The target was a BlaI/MecI/CopY family transcriptional regulator from a Bryobacteraceae bacterium.

Target sequence: MRTFPLEIPPRLELECLKVLWRLESATVKQVQEFLNKDRRLAYTTIMTVLERLVRRGLVARRKQGRSFVYMPVVDRNALRRVAVSQLLEDFFDGSVSDLIRFLDFTEPGTRLSQPAQRRETEATSSFVETIEPGRLEPELL

Starting binder: QNEKVEQLKKEFKEKKKYLDSIEDNMTEENHEEFDKVDDQAYEIHQELLDYYEDNPEELKDFILQ

Modelled complex:
Amino acid sequence: MRTFPLEIPPRLELECLKVLWRLESATVKQVQEFLNKDRRLAYTTIMTVLERLVRRGLVARRKQGRSFVYMPVVDRNALRRVAVSQLLEDFFDGSVSDLIRFLDFTEPGTRLSQPAQRRETEATSSFVETIEPGRLEPELL
Amino acid sequence: QNEKVEQLKKEFKEKKKYLDSIEDNMTEENHEEFDKVDDQAYEIHQELLDYYEDNPEELKDFILQ
Repeated sequence: MRTFPLEIPPRLELECLKVLWRLESATVKQVQEFLNKDRRLAYTTIMTVLERLVRRGLVARRKQGRSFVYMPVVDRNALRRVAVSQLLEDFFDGSVSDLIRFLDFTEPGTRLSQPAQRRETEATSSFVETIEPGRLEPELL
Repeated sequence: QNEKVEQLKKEFKEKKKYLDSIEDNMTEENHEEFDKVDDQAYEIHQELLDYYEDNPEELKDFILQ
């Protein structure tokens, strides 16, 4: 008997789920207010999206006073594993080592690490040989 | 069943339809009306939750229609 595989939800549903992971639990209004810092989504839109997440089994809800409080049920790492598995299959022939090599051998500006690591790697290794020889961080003389 | 509840459901659907119709086409002229209607939909939803306090699953099906 086949189980239903975990799937990455559509964009707005994923955005609401990410808000729930950040807030741990939230009402529809709280999710709306968080997302509406720089856009305008209706209360009814957010409500419908959160109820779809409940129907998918990714989010649970509990009545608290007059409102429902929503909380994530799906483990974030479970979704990460699905996303990475699809990435590996689609672009790296299932090879974890090829993915790791790609991430470590980042082109300038493509490093997934924070800008500090990008600054460290990008600025020094490719283009400046005299200022950089011994150009460890301390060599930035 | 309850005539008040059925009226609230009707109003909620009408407001949701309106909000859906302008959400992708927001203008400066309808910005204030959008906020007002959205607040009204929120309040109607709270009233419906009170009526369905002991049986909220019935409201879930209505919302997802």

The structures and binding effects described here, however plausible, were all computed and never measured.

The first mutant, D20N, changed a binder aspartate in helix 1 that only grazed the target's T45. It was a far poorer predicted binder than the starting design, and it could not be placed reliably on the target. So slight a contact did not explain so large a loss.

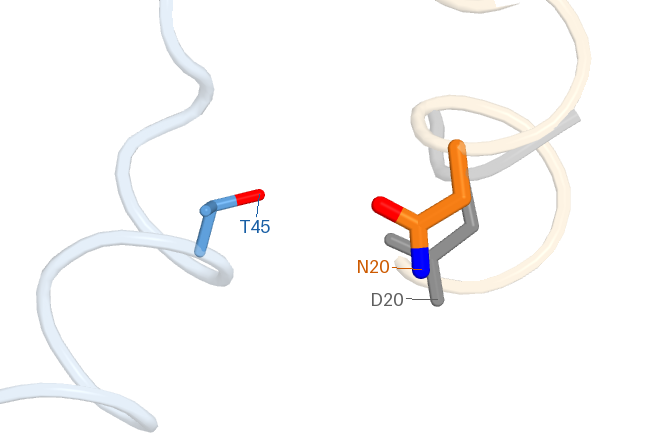
D20N overlaid on the earlier pose near target T45, with the old side chain gray, the new one orange and target residues blue. Here and below, any dashes link polar atoms that lie close in one sampled model; only those that persist from model to model count as bonds in the text.

Q46E altered a helix 2 glutamine that hydrogen-bonded to the target's Y43 and S67. The calculation was essentially indifferent, and the substitution was not kept. The glutamate held on to S67, lost the bond to Y43 and lay against target R66, as binder D50 now did too. The gains and losses may have cancelled.

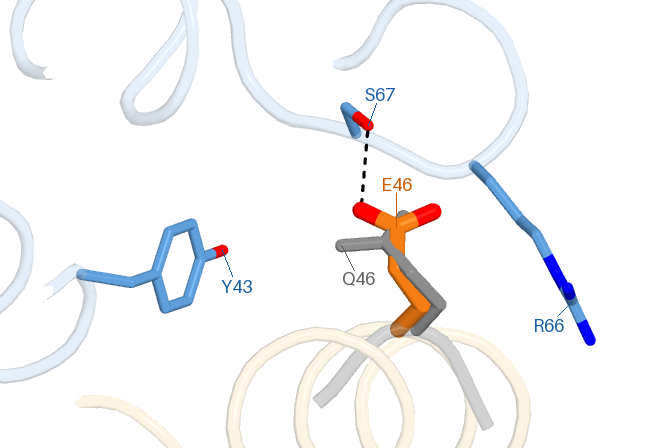
Q46E with target Y43, R66 and S67.

In D50N, the helix 2 aspartate that formed a salt bridge with target R66 became its neutral amide. This was strongly disfavored by the calculation. No dependable complex emerged, so the missing charge was only a candidate explanation.

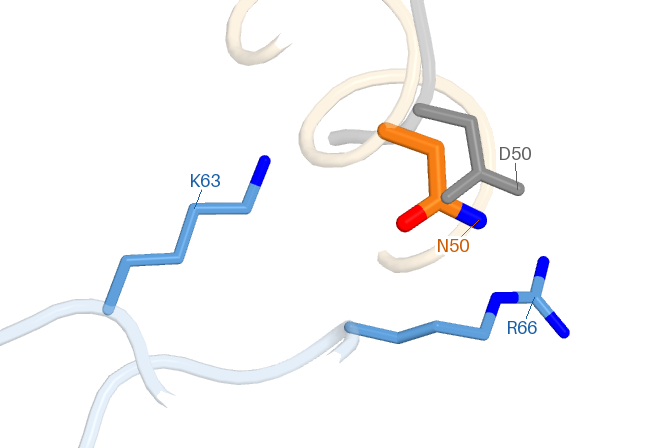
D50N superimposed on the earlier pose, beside target K63 and R66.

H31W put tryptophan in place of a helix 2 histidine hydrogen-bonded to target R40. The result was a much poorer predicted binder, with no settled position on the target. The large indole was perhaps a bad substitute for a small polar partner of the arginine.

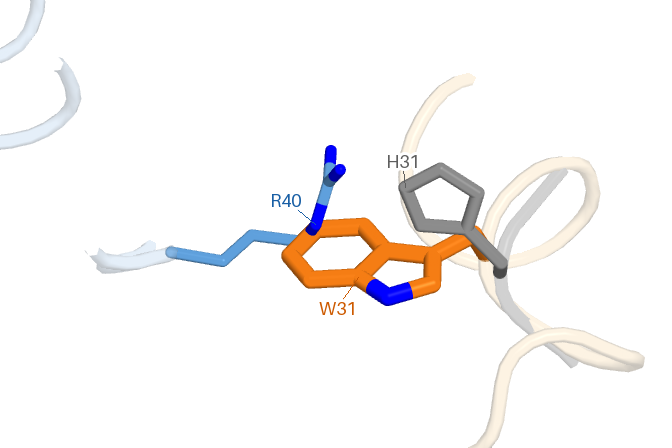
H31W overlaid on the earlier pose, with target R40.

Q46L replaced the glutamine bonded to target Y43 and S67 with a hydrophobic side chain. Predicted binding stayed about level, and the starting design was retained. Leucine rested against target R66 and could make neither hydrogen bond, which suggested that those bonds were dispensable or that packing could stand in for them.

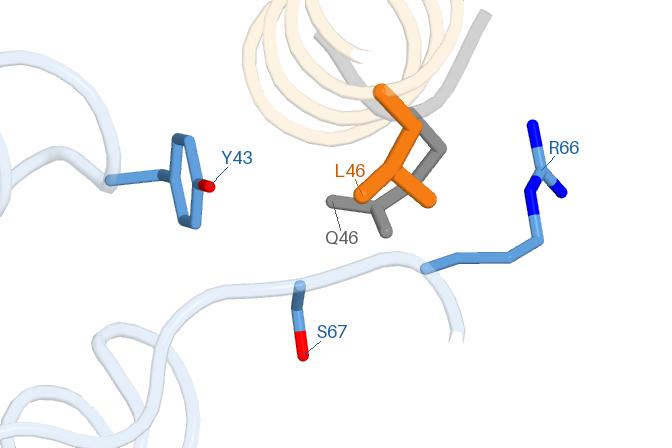
Q46L with target Y43, R66 and S67.

Binder H45, in helix 2, hydrogen-bonded to target Y43 and sat against both Y43 and M47. The mutant H45N was heavily disfavored, and its binding mode was uncertain. Asparagine probably lacked the reach and flat surface that had let the ring combine packing with hydrogen bonding.

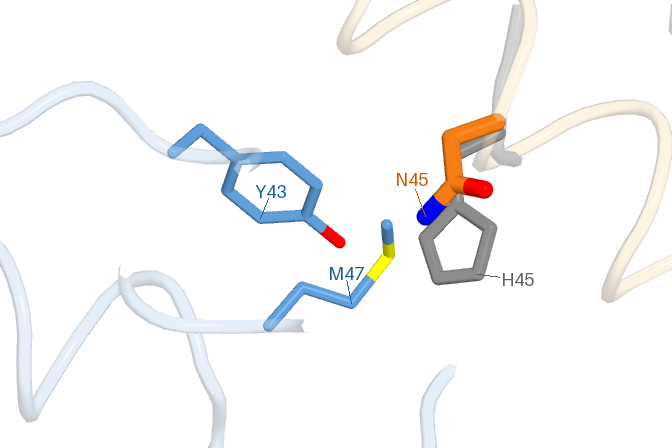
H45N placed on the earlier pose, with target Y43 and M47.

D35S exchanged a helix 2 aspartate, salt-bridged to target R40, for serine. It was a far poorer predicted binder and gave no trustworthy complex. A short, neutral hydroxyl presumably could not hold the arginine as the carboxylate had.

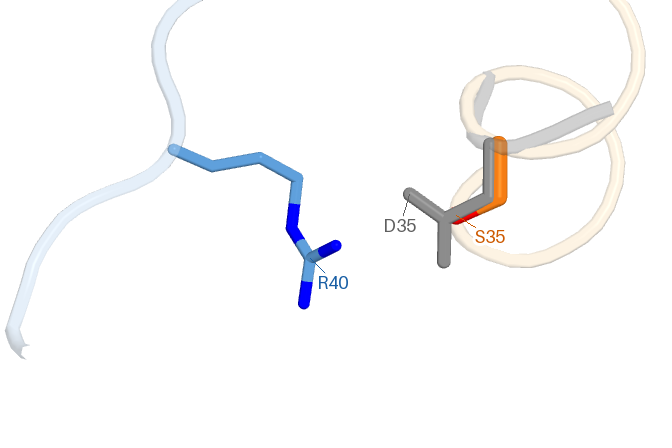
D35S superimposed on the earlier pose, next to target R40.

D50Q offered target R66 a longer, neutral amide in place of its aspartate salt-bridge partner. The calculation disfavored it by a wide margin. As with asparagine, the binder had no reliable placement, and the effects of charge and shape could not be separated.

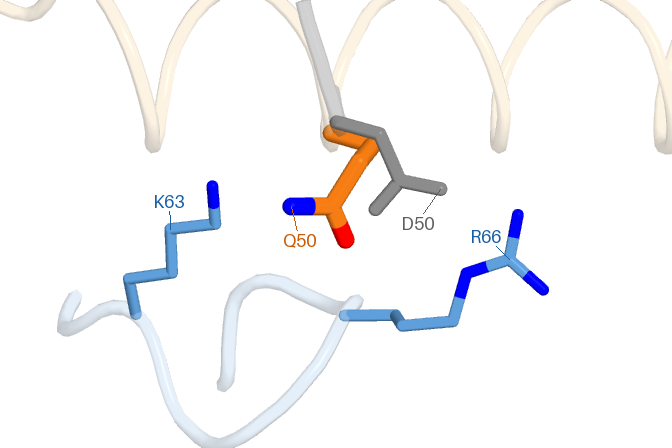
D50Q overlaid on the earlier pose, with target K63 and R66.

In helix 1, F12S replaced a phenylalanine that lay across the target's T44 and M47. Predicted binding fell sharply, and no convincing arrangement of the chains remained. The likely cause was the loss of hydrophobic cover over the methionine and the threonine methyl group.

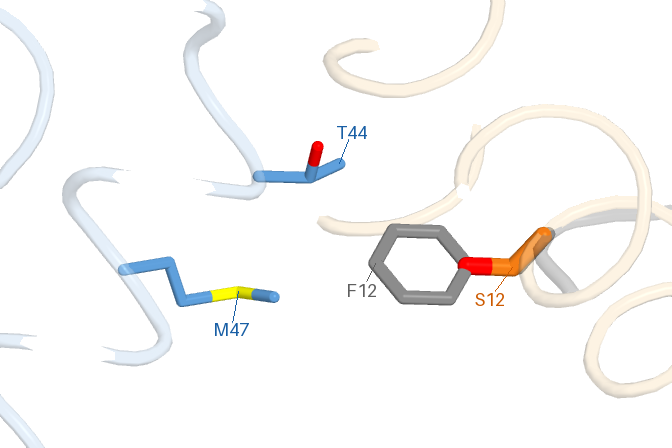
F12S placed on the earlier pose, with target T44 and M47.

D50E lengthened the acid paired with target R66 by one methylene while preserving its charge. This mutant was also a much poorer predicted binder, without a well-defined complex. Charge alone was evidently insufficient in the starting design, where the position of the carboxylate may have mattered as well.

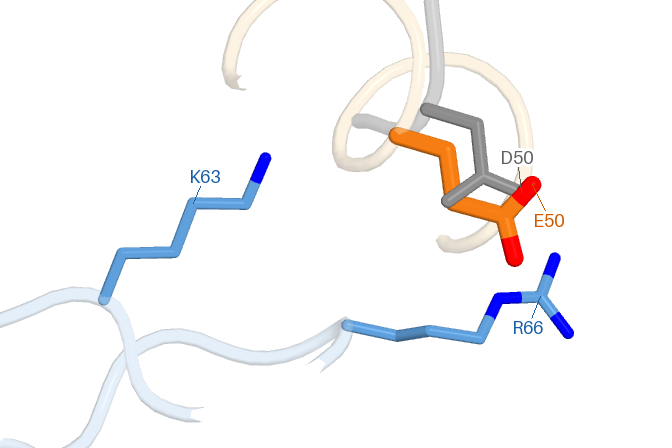
D50E superimposed on the earlier pose, with target K63 and R66.

L19M changed the helix 1 leucine that rested on target A42. It was disfavored, though less severely than the preceding mutant, and its placement was uncertain. Flexible methionine may have fitted the small alanine less snugly than branched leucine did.

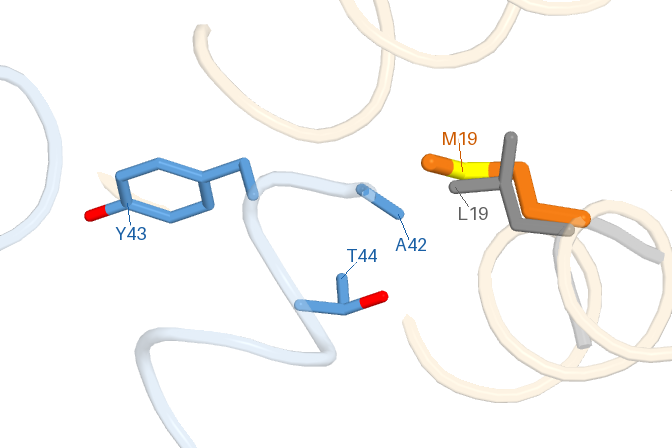
L19M overlaid on the earlier pose, with target A42, Y43 and T44.

E23T shortened a helix 1 glutamate that leaned on target L41 and hydrogen-bonded to T45 and the backbone of A42. The calculation came out strongly against it and yielded no reliable binding mode. Threonine was probably too short to reach those partners.

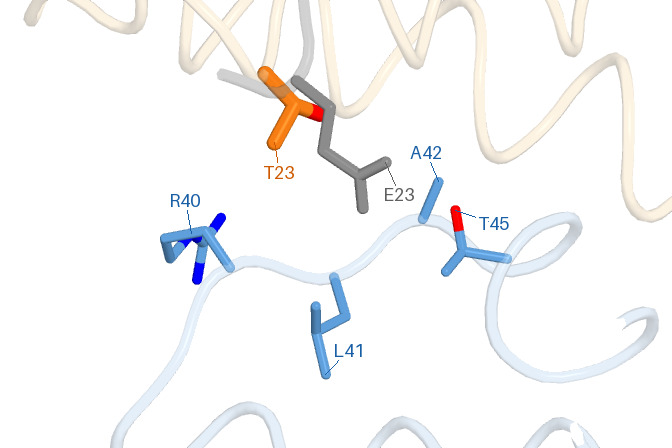
E23T with target R40, L41, A42 and T45.

E47D trimmed a helix 2 glutamate that made only glancing contact with target R66. It was a better predicted binder and replaced the starting design as the best design so far. The aspartate formed a salt bridge with R66, apparently because the shorter side chain presented its carboxylate in a more suitable place.

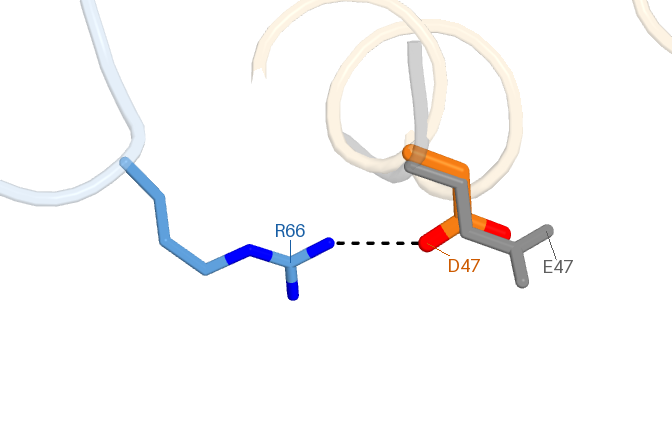
E47D with target R66.

On that background, H31E replaced the binder histidine, which now simply lay against target R40. The calculation favored the substitution, and it was carried forward with E47D. Glutamate preserved the packing and added a salt bridge to R40. Set beside the tryptophan result, this suggested that the arginine was better served by a slender, oppositely charged neighbor than by more aromatic surface.

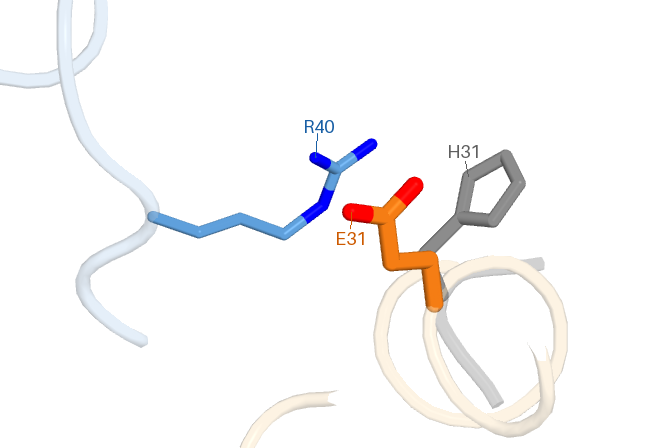
H31E with target R40.

L49N put a polar amide where a helix 2 leucine had contacted target F68. It was a poorer predicted binder than the best design so far. The asparagine merely brushed target K63 and R66. Binder D50 gained packing against R66 and binder E53 a salt bridge to K63, but in helix 3, P56, E57 and I63 lost their respective contacts with target F68, R61 and M47. The leucine had probably helped to seat that end of the binder.

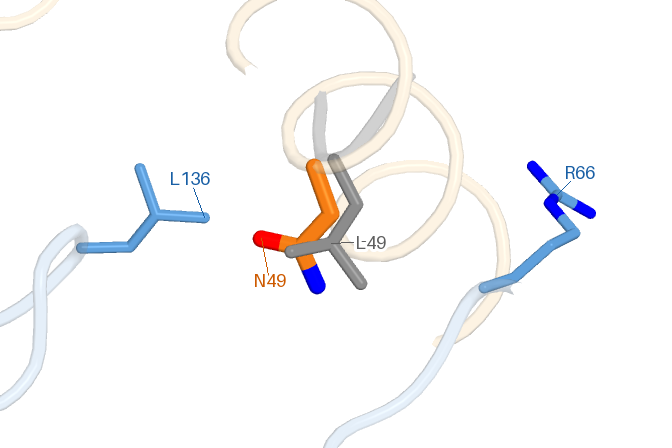
L49N with the old binder laid onto the new pose, showing target R66 and L136.

E53A removed the acidic group of a binder loop residue that only skimmed target K63. The mutant was strongly disfavored and could not be positioned with any certainty. That faint contact did not account for the result, although longer-range attraction or the shape of the loop might have contributed.

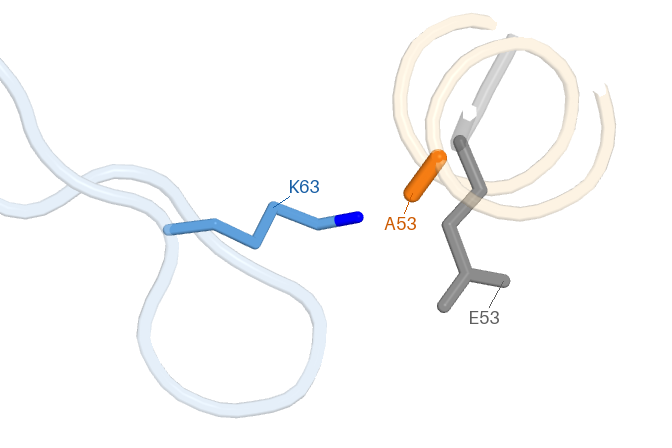
E53A overlaid on the earlier pose, near target K63.

E23V substituted a branched hydrophobe for the glutamate that engaged target L41, T45 and the A42 backbone. This gave a poorer predicted binder. Valine lost those interactions and was left in marginal contact with target R40. Together with threonine, it pointed to a need for length and a hydrogen-bond acceptor at this position.

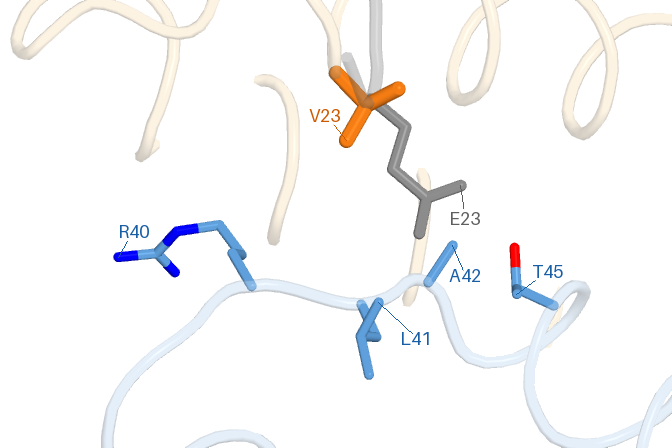
E23V with target R40, L41, A42 and T45.

K60Q neutralized a helix 3 lysine that lay loosely near the target's E51, V54 and R61. It was favored by the calculation and joined H31E+E47D in the best design so far. The glutamine hydrogen-bonded to target E51 and nestled against E51 and F68. Nearby, binder D61 gained a salt bridge to target R55, and binder L64 reached target T48. A neutral amide may have let helix 3 settle more closely on a surface bearing both charges.

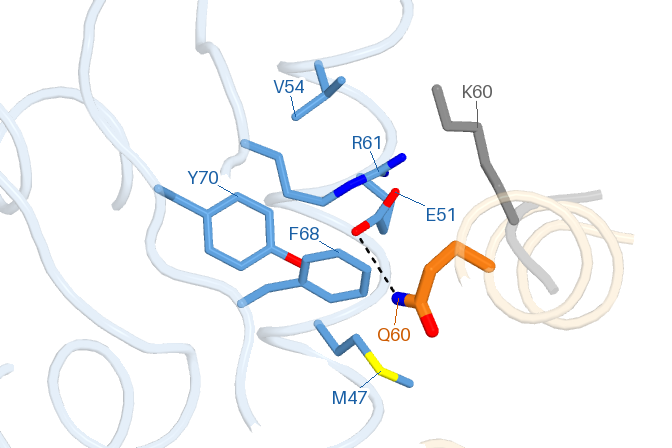
K60Q with target M47, E51, V54, R61, F68 and Y70.

D50E was then made on H31E+E47D+K60Q, again extending the aspartate salt-bridged to target R66. This time it gave a better predicted binder and was kept. The glutamate maintained the bridge, while binder Q60 gained hydrogen bonds to target R55 and the E51 backbone, along with packing against R55. Binder P56 and Q60 came away from target F68, and binder L64 from target T48. The local contact did not explain the reversal, but the intervening substitutions may have anchored the binder well enough to accommodate the longer acid.

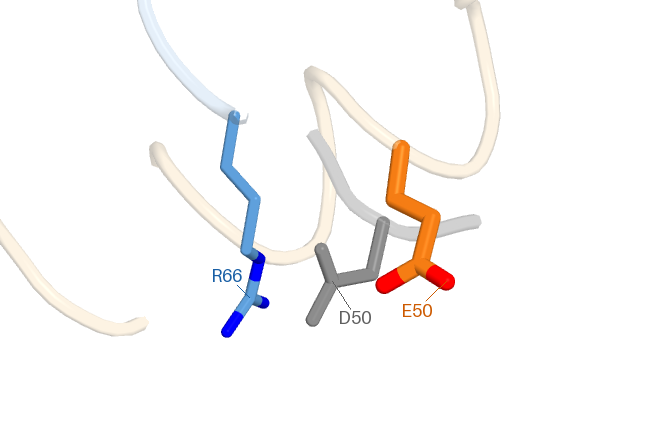
D50E with target R66.

The best design overall was H31E+E47D+D50E+K60Q, a far better predicted binder than the start, with a confidently modelled interface.

Final binder: QNEKVEQLKKEFKEKKKYLDSIEDNMTEENEEEFDKVDDQAYEIHQDLLEYYEDNPEELQDFILQ

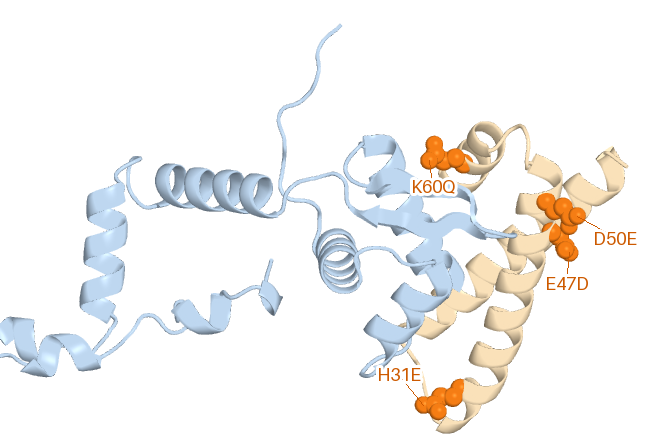
The final complex, with the target pale blue, the binder pale orange and the side chains that differ from the start as orange spheres.

Taken together, the predictions favored a binder that met the target's arginines with acids: E31 and D35 at target R40, E50 at R66 and D61 at R55. Length appeared to matter along with charge. Aspartate was preferred at binder position 47, although its bridge to R66 was absent from the final interface, and the preferred acid at position 50 depended on the rest of the sequence. At position 60, glutamine was favored over lysine and ended up bonded to target E51 and R55.

Around target residues 41 to 47, the predictions favored a long hydrogen-bond acceptor at binder position 23, phenylalanine at 12, leucine at 19 and histidine at 45. Leucine was also preferred at position 49, against target F68. Binder K16, M26, F34, D38, Y42, D61, I63 and L64 contributed contacts but were never varied, while position 46 tolerated both an acid and a hydrophobe. The changes to avoid, by these calculations, were shrinking the packing residues to small polar ones, shortening E23, placing methionine at 19 or tryptophan at 31, and neutralizing the binder's acids, even D20 and E53, which had hardly touched the target.